Biochemist: The target is a bacterial CENP-V/GFA domain-containing protein: MSNAASEHTTTTPGIRTYKGSCACHAVRFEADFDPSAGTTQCNCTICTKTRWWGIIVKPSAFRLVAGEEVLGDYSRYEAGHARFCKTCGIRVFGHGNIPELGGEFCSVNLNCLDDADLTGVPVTYLDGRHDTWAQIGATTYVDPFSAATRA

The starting minibinder is: GPSLREQAFMLVDELHRALKEKGLGGYEPYAMLMVLRAIVPELETDAELRKLNAAARRLIAKVRQ

Co-folded model of the target and the binder:
């Protein structure tokens, strides 16, 4: 049903298809999500070193379009996988599941999205370094280069 | 005693703690547990909750072994 009270201001259509890729574009993916529903960064070692900024989606909302043959896999725990392009090194997405429980997920590195404007989306900062996963901060994303594009 | 749904939330938290005890923490394990927490309210029957609780108990035991 349409929320036609005003154009786009009262709807929650929010979910869009985003396209993403690694730096060399050999790995390409699509994912459907609404970034206004919340995004995360954390201070755990892998996320800090890879500049991870993520959102979790159901696997049905994620599609690997190209590059399966060059995907690497970093996994410390058999059911959780951080995937990177072996050619250019970029961490692009993650996935995991728990057999018998279901609970499959994919995670998307928002820094890998092509042509996305994420200004205004909420970002939650989590304490993964100490495995508390407590929220330690929050912000609304501001594109630091938006002034440069107007110059 | 706790309801089946309350038990499910407790077991997901216990699974998280078991992973931390074994040094298996991290973003992807956290993401899996977040998804599991989101599933619990969606289960409509006692049979679904019992199945989830039994599977969670088995996994916790496996992680701790």
């Amino acid at each position: 049903m349409s929320n036609a009270a005003s154009e786009h201001t009262t709807t929650t259509p929010g979910i869009r298809t985003y396209k993403g890729s690694c730096a060399c574009h050999a790995v390409r993916f699509e994912a459907d999500f609404d970034p206004s529903a919340g995004t995360t960064q954390c201070n755990c070692t892998i996320c800090t070193k890879t500049r991870w900024w993520g959102i979790i989606v159901k696997p049905s909302a994620f599609r690997l379009v190209a590059g399966e043959e060059v995907l690497g896999d970093y996994s410390r725990y058999e059911a959780g996988h951080a995937r990177f392009c072996k050619t250019c090194g970029i961490r692009v997405f993650g996935h995991g599941n728990i057999p018998e429980l279901g609970g499959e997920f994919c995670s998307v590195n928002l820094n890998c999205l092509d042509d996305a404007d994420l200004t205004g989306v909420p970002v939650t900062y989590l304490d993964g370094r100490h495995d508390t996963w407590a929220q330690i901060g929050a912000t609304t994303y501001v594109d630091p280069f938006s002034a440069a594009t107007r110059a | 005693g706790p309801s089946l749904r309350e038990q499910a939330f407790m077991l997901v938290d216990e699974l998280h703690r078991a992973l931390k005890e074994k040094g298996l923490g991290g973003y992807e394990p956290y993401a899996m547990l977040m998804v599991l927490r989101a599933i619990v309210p969606e289960l409509e029957t006692d049979a679904e909750l019992r199945k989830l609780n039994a599977a969670a108990r088995r996994l916790i035991a496996k992680v701790r072994q």

Structural biologist: All structures and outcomes here are computed, so prediction rather than an assay decides each verdict.

Biochemist: The first step is V35A+L36I, in binder helix 2. Val35 touches the target's Gly103, and Leu36 its Ile98 and Leu101. Is the target predicted to be bound less tightly?

Structural biologist: No, more tightly, making this the running best. Ala35 keeps its contact, Ile36 meets target Leu101 and Gly103, and binder Ile39 reaches target Gly102. The smaller alanine may let the helix settle against this loop, though either substitution could be responsible.

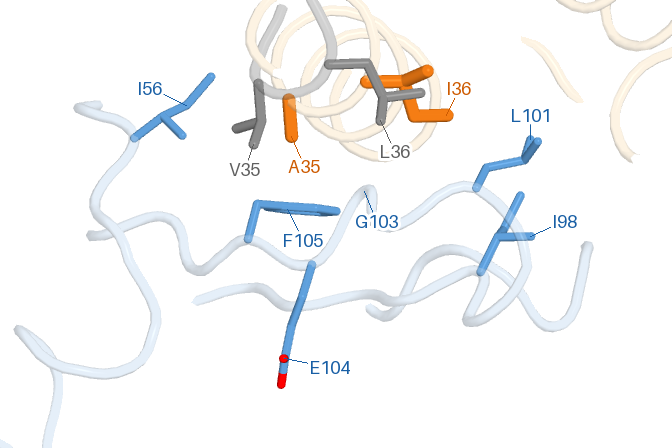
V35A+L36I, with old side chains gray, new ones orange, and target residues including Ile98, Leu101 and Gly103 blue. Throughout, dashed lines are the polar contacts of just the one model drawn; the text counts only contacts that most of the models share.

Biochemist: In the binder's loop, the Gly25 backbone hydrogen-bonds to target Arg76, while Ile39 in helix 2 rests on target Gly102. Up, down, or flat: predicted binding after G25M+I39N?

Structural biologist: Up, and both are carried forward. Met25 keeps the backbone bond and reaches target Trp133, while Asn39 hydrogen-bonds to the backbone of target Leu101. Binder Lys20 also gains a salt bridge to target Asp131. Nonpolar packing and polar pairing may both contribute.

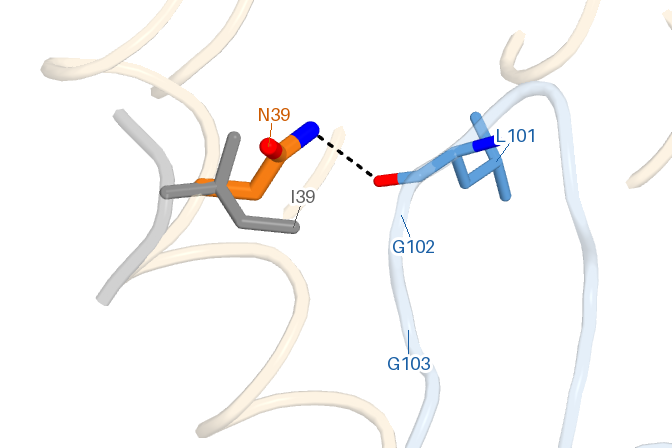
I39N beside target Leu101, Gly102 and Gly103.

Biochemist: Asn39 has that backbone bond and also touches target Gly102. Which direction does modelled binding move with N39T?

Structural biologist: Downward, so Asn39 stays. Thr39 bonds to the backbone of target Gly102 instead, and binder Met32 loses target Ile98. Asparagine's longer reach probably suits this stretch of backbone better.

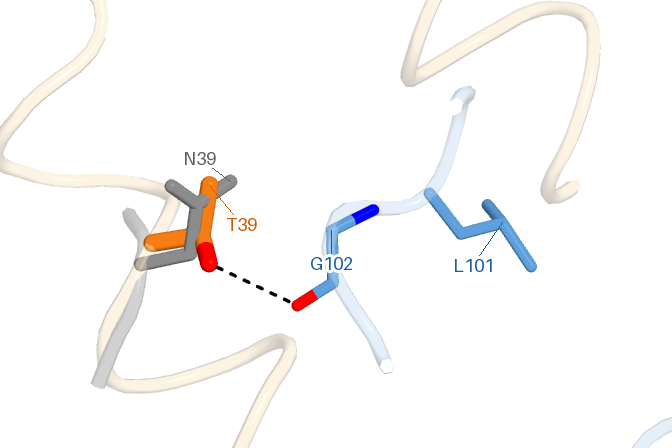
N39T with target Leu101 and Gly102.

Biochemist: Gly26 in the binder's loop only grazes target Trp133, and Ile36 lies against target Leu101 and Gly103. Should we expect looser binding after G26Y+I36N?

Structural biologist: Yes, far looser in the prediction, and neither is kept. No reliable pose emerges, so contacts cannot explain it. Tyrosine might strain the loop, or asparagine might be too polar beside the target's leucine.

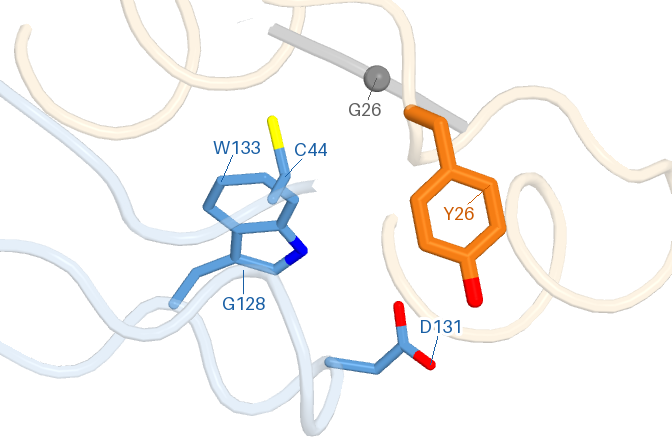
G26Y with target Cys44, Gly128, Asp131 and Trp133.

Biochemist: The binder's loop residue Gly23 bonds through its backbone to target Arg76. Glu28, in helix 2, forms a salt bridge with the target's Arg91 and touches its Gly80, His81, Ala82 and Phe105. Is computed binding up, down, or flat after G23E+E28Y?

Structural biologist: Sharply down, and the running best stands. Tyr28 adds neighbours, including target Trp52, but trades the salt bridge for a hydrogen bond. Glu23 loses the backbone bond. Extra packing apparently cannot replace the original links to these arginines.

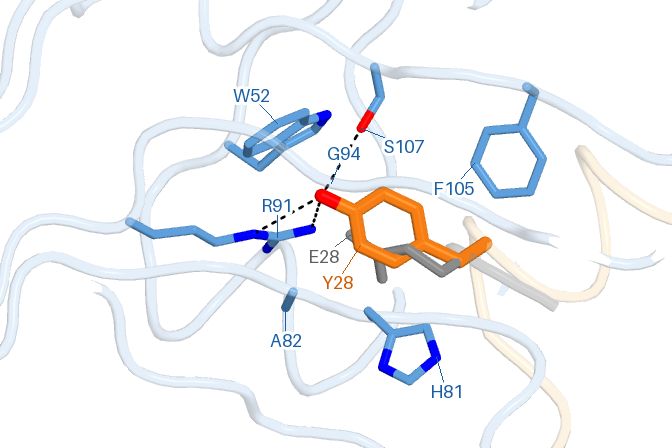
E28Y among target Trp52, His81, Arg91 and Phe105.

Biochemist: Binder Leu15 in helix 1 and Ala56 in helix 3 each just brush target Leu101. Which way does predicted binding move with L15F+A56K?

Structural biologist: Steeply downward, so both are dropped. The binder cannot be placed with confidence, leaving the cause uncertain. Larger side chains here might disturb how its helices fit together.

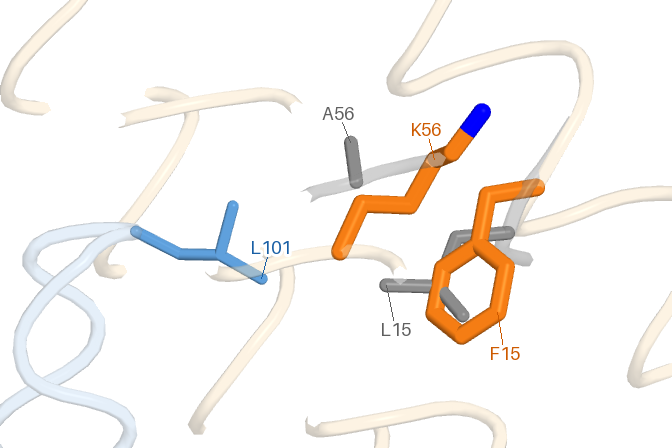
L15F+A56K near target Leu101, with the variant laid onto the earlier design's pose.

Biochemist: Lys20 in helix 1 pairs with target Asp131, and Leu52 in helix 3 touches target Leu101. Will the modelled hold be weaker after K20R+L52F?

Structural biologist: No, stronger, and this becomes the running best. Arg20 keeps the salt bridge and Phe52 the leucine contact, while binder Leu19 gains target Tyr77. The aromatic ring may cover the leucine better, but the substitutions are not tested separately here.

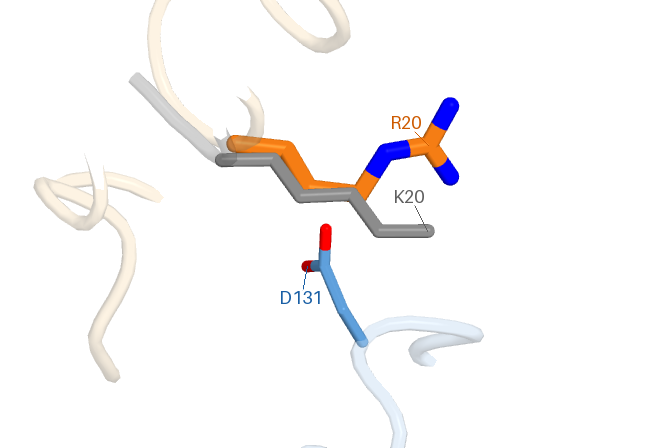
K20R beside target Asp131.

Biochemist: Leu59 in helix 3 leans on target Ile98. Up, down, or flat: expected binding after L59E?

Structural biologist: Up by a large margin, and Glu59 is carried forward. It still touches target Ile98 and adds a hydrogen bond to target Tyr77, which binder Pro29 now contacts too. Glutamate probably suits this mixed surface because its carbon stem can pack while its carboxylate accepts a bond from tyrosine.

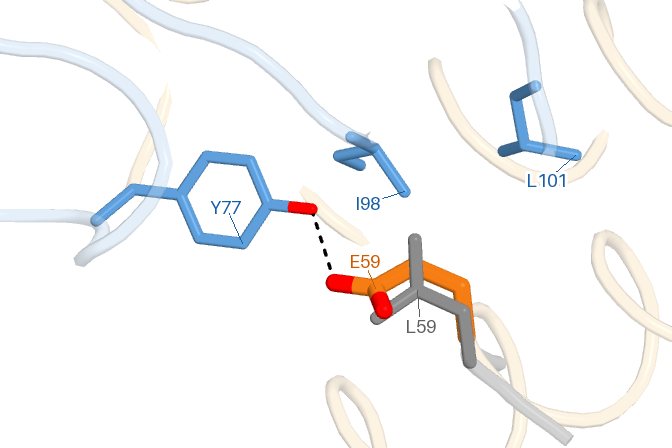
L59E with target Tyr77, Ile98 and Leu101.

Biochemist: Arg20 now simply rests against target Asp131, and Lys62 in helix 3 forms a salt bridge with target Glu78. Where does predicted binding move with R20K+K62Y?

Structural biologist: Nowhere; it stays about flat, and the running best is unchanged. Lys20 keeps the aspartate contact, and Tyr62 touches and hydrogen-bonds to the glutamate. These look like comparable interactions, although opposing effects could cancel.

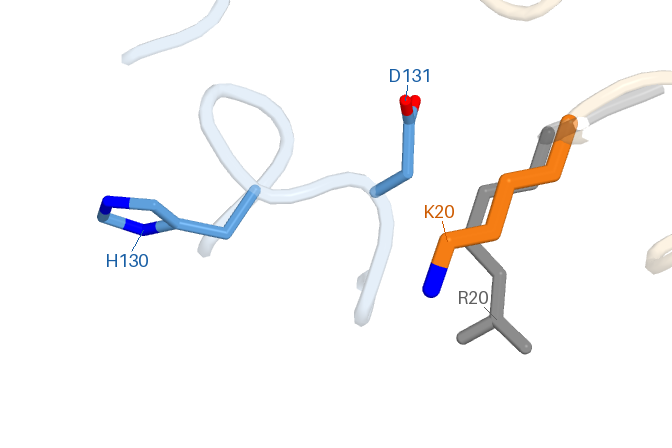
R20K with target His130 and Asp131.

Biochemist: In helix 2, Pro29 touches the target's Tyr77, and Ile36 its Leu101 and Gly103. Is binding predicted to be less tight after P29E+I36M?

Structural biologist: Yes, less tight, so neither stays. Glu29 gains a salt bridge to target Arg76 and Met36 adds target Ile98, but binder Gly23 and Tyr27 lose their hydrogen bonds to target Arg76 and Thr40, respectively. Proline's rigidity may help position that part of the binder.

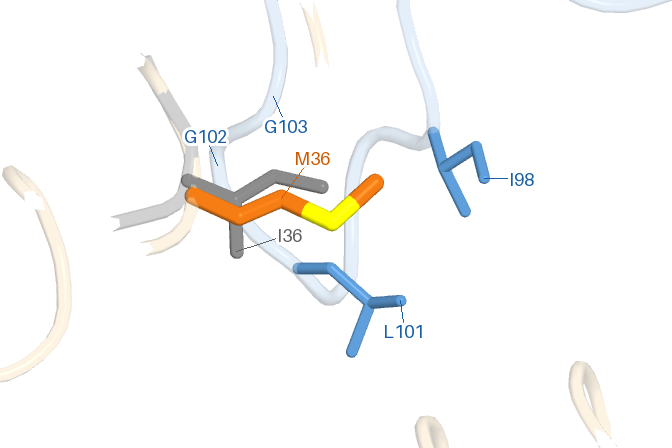
I36M among target Ile98, Leu101, Gly102 and Gly103.

Biochemist: Met25 in the loop lies against target Trp133, and Ile36 still meets target Leu101 and Gly103. Is modelled binding up, down, or flat after M25A+I36Q?

Structural biologist: Far down, and both are discarded. Ala25 contacts target Arg76 and Asp131 but misses the tryptophan, while Gln36 retains only the leucine. Reduced nonpolar packing at both sites is a plausible cause.

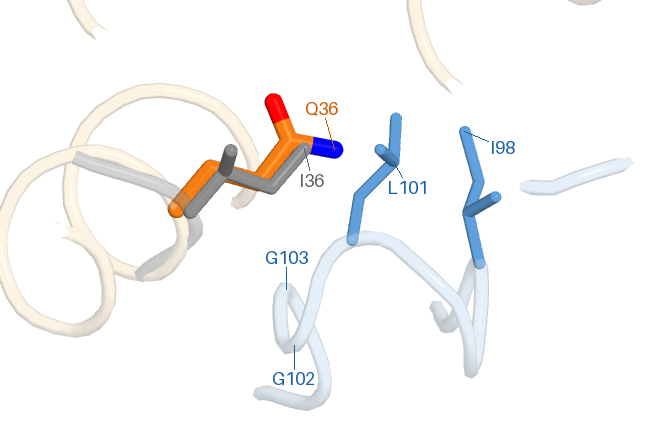
I36Q beside target Ile98, Leu101, Gly102 and Gly103.

Biochemist: Back in helix 1, Arg20 touches target Asp131. Which direction does computed binding take with R20Y?

Structural biologist: Neither; it is roughly level, so Arg20 remains. Tyr20 touches the same aspartate, and binder His16 gains a hydrogen bond to it. A positive charge seems dispensable at position 20.

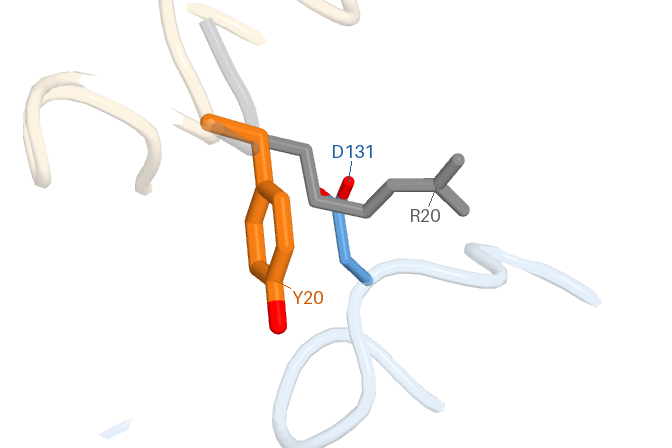
R20Y next to target Asp131.

Biochemist: Ile36 sits against the target's Leu101 and Gly103, while Glu59 bonds to its Tyr77 and touches its Ile98. Is a weaker hold expected after I36K+E59S?

Structural biologist: Yes, a much weaker one is predicted, and neither is adopted. The binder shifts, with Lys36 touching only target Leu101 and Ser59 bonding to the backbone of target Glu100. Charge on a nonpolar patch and the lost tyrosine bond could both matter.

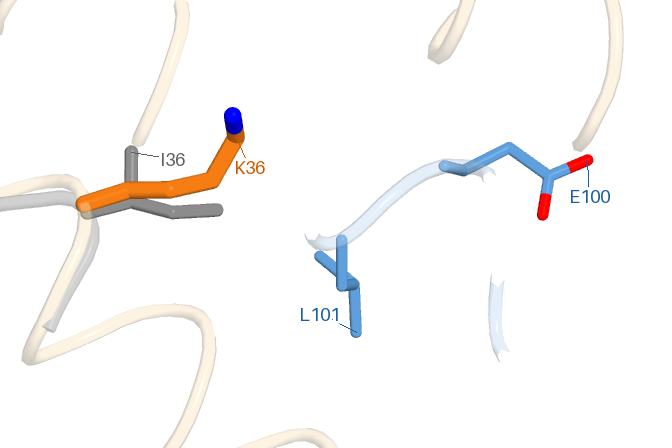
I36K near target Glu100 and Leu101, with the old binder laid onto the new pose.

Biochemist: Gly23 in the loop has its backbone bond to target Arg76. Up, down, or flat: predicted binding after G23Y?

Structural biologist: Down, so glycine stays. Tyr23 lies against target Arg76 and Tyr77, but the bond disappears and binder Met25 loses target Trp133. Glutamate here also lacks that bond, suggesting that glycine permits a backbone shape that larger residues disfavor.

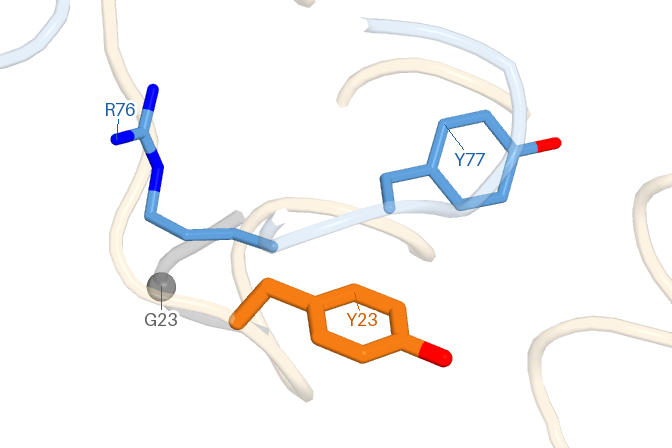
G23Y with target Arg76 and Tyr77.

Biochemist: In helix 3, Ala55 touches the target's Glu100, and Glu59 engages its Tyr77 and Ile98. Which way does modelled binding go with A55S+E59K?

Structural biologist: Far downward, leaving the running best as it is. The binder repositions, Ser55 has no stable partner, and Lys59 lies against target Glu100. As with serine at 59, losing the tyrosine bond may unseat the binder, though both variants carry a second substitution.

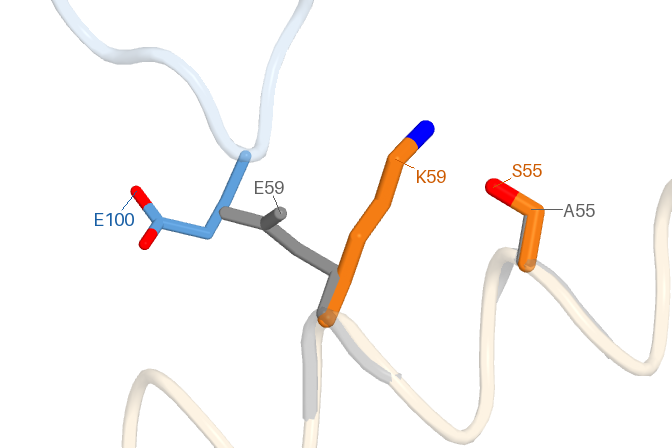
A55S+E59K near target Glu100, with the old binder laid onto the new pose.

Biochemist: Leu19 in helix 1 touches target Tyr77. Tyr27 in helix 2 hydrogen-bonds to the target's Thr40 and nestles against its Cys47, Trp52 and Trp133. Will predicted binding be looser after L19K+Y27F?

Structural biologist: Yes, looser, and both are set aside. Phe27 still packs but lacks the hydroxyl for that bond. Lys19 finds no lasting contact, and binder Pro29, Met32 and Glu59 lose interactions with target Tyr77. Either site could account for the decline.

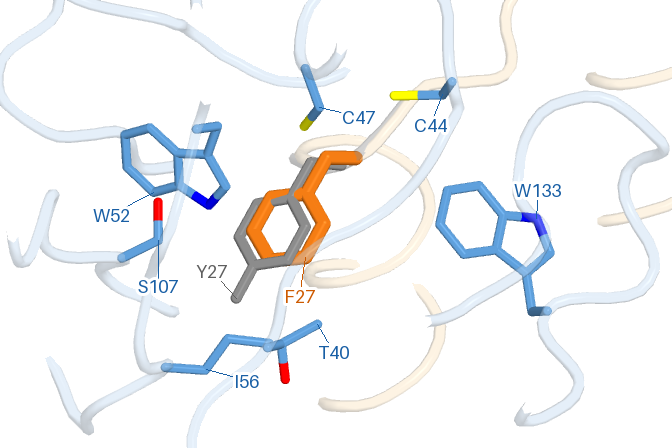
Y27F among target Thr40, Cys47, Trp52, Ile56 and Trp133.

Biochemist: Leu19 rests on target Tyr77, and Met25 on target Trp133. Is expected binding up, down, or flat after L19A+M25I?

Structural biologist: Down, so neither is kept. Both new residues retain those partners, so their own contacts do not explain it. Binder Tyr30, Ala31 and Asn39 lose packing against target Leu126, Ile56 and Gly102, respectively, perhaps reflecting a subtle change in how helix 2 sits.

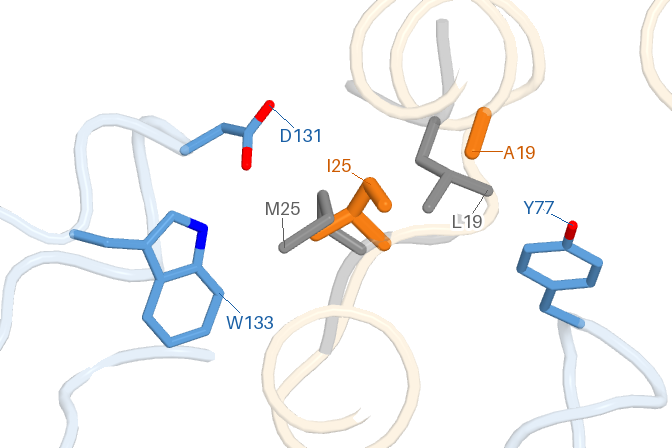
L19A+M25I with target Tyr77, Asp131 and Trp133.

Biochemist: Glu28 pairs with the target's Arg91 beside its His81 and Phe105, while Ala56 hardly reaches its Leu101. Which direction does predicted binding move with E28M+A56F?

Structural biologist: Strongly downward, and both are rejected. Met28 occupies much the same site without the salt bridge. Phe56 presses on target Leu101, whose backbone loses its bond to binder Asn39. The missing charge would fit the tyrosine result at 28, but crowding at 56 may also contribute.

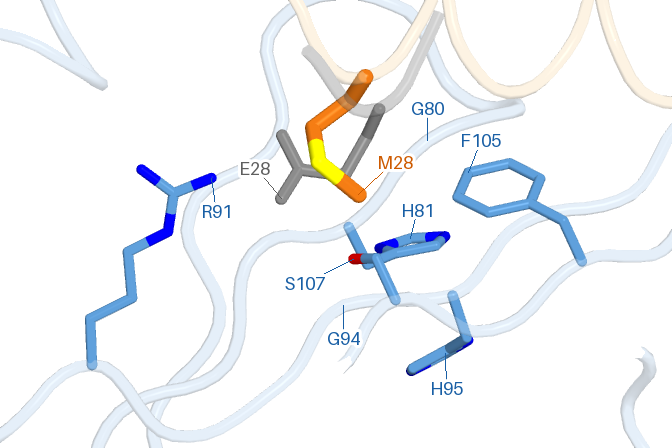
E28M among target Gly80, His81, Arg91 and Phe105.

Biochemist: Which design ranks best overall?

Structural biologist: The one carrying K20R+G25M+V35A+L36I+I39N+L52F+L59E. It is predicted to bind far better than the start, with a confidently modelled interface: GPSLREQAFMLVDELHRALREKGLMGYEPYAMLMAIRANVPELETDAELRKFNAAARREIAKVRQ

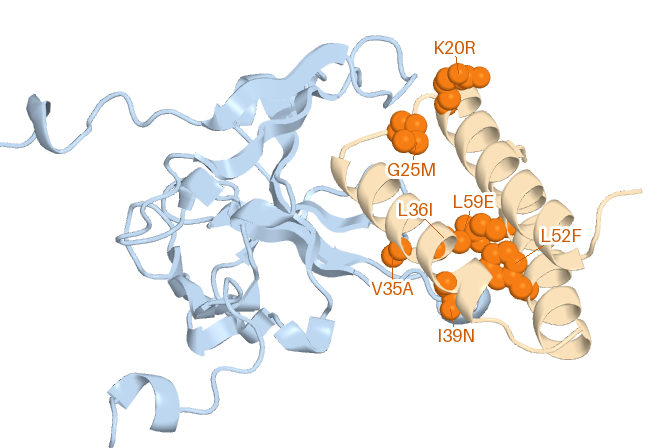
The whole final complex, with the target pale blue, the binder pale orange, and side chains that differ from the start as orange spheres.

Biochemist: What does this target want from a binder?

Structural biologist: The predictions favor well-placed polar anchors. Single substitutions support glutamate at 59 for target Tyr77, asparagine at 39 for the backbone of target Leu101, and glycine at 23 for a backbone bond to target Arg76. Paired substitutions suggest keeping Glu28 for target Arg91 and Tyr27 for target Thr40.

Around these, they favor nonpolar packing: binder Leu19 and Pro29 on target Tyr77, Met25 on target Trp133, and Ala35, Ile36 and Phe52 along the target's loop from Leu101 to Gly103. Binder Met32 spans target Tyr77, Ile98 and Phe105, though it is never varied. Position 20 appears tolerant, as perhaps does 62.

The predictions argue against replacing Gly23 and, less directly because the evidence comes from pairs, against removing the acids at 28 and 59, putting polar or charged side chains at 36, or adding bulk at 56. Extra contacts tend not to improve predicted binding when they cost an existing anchor.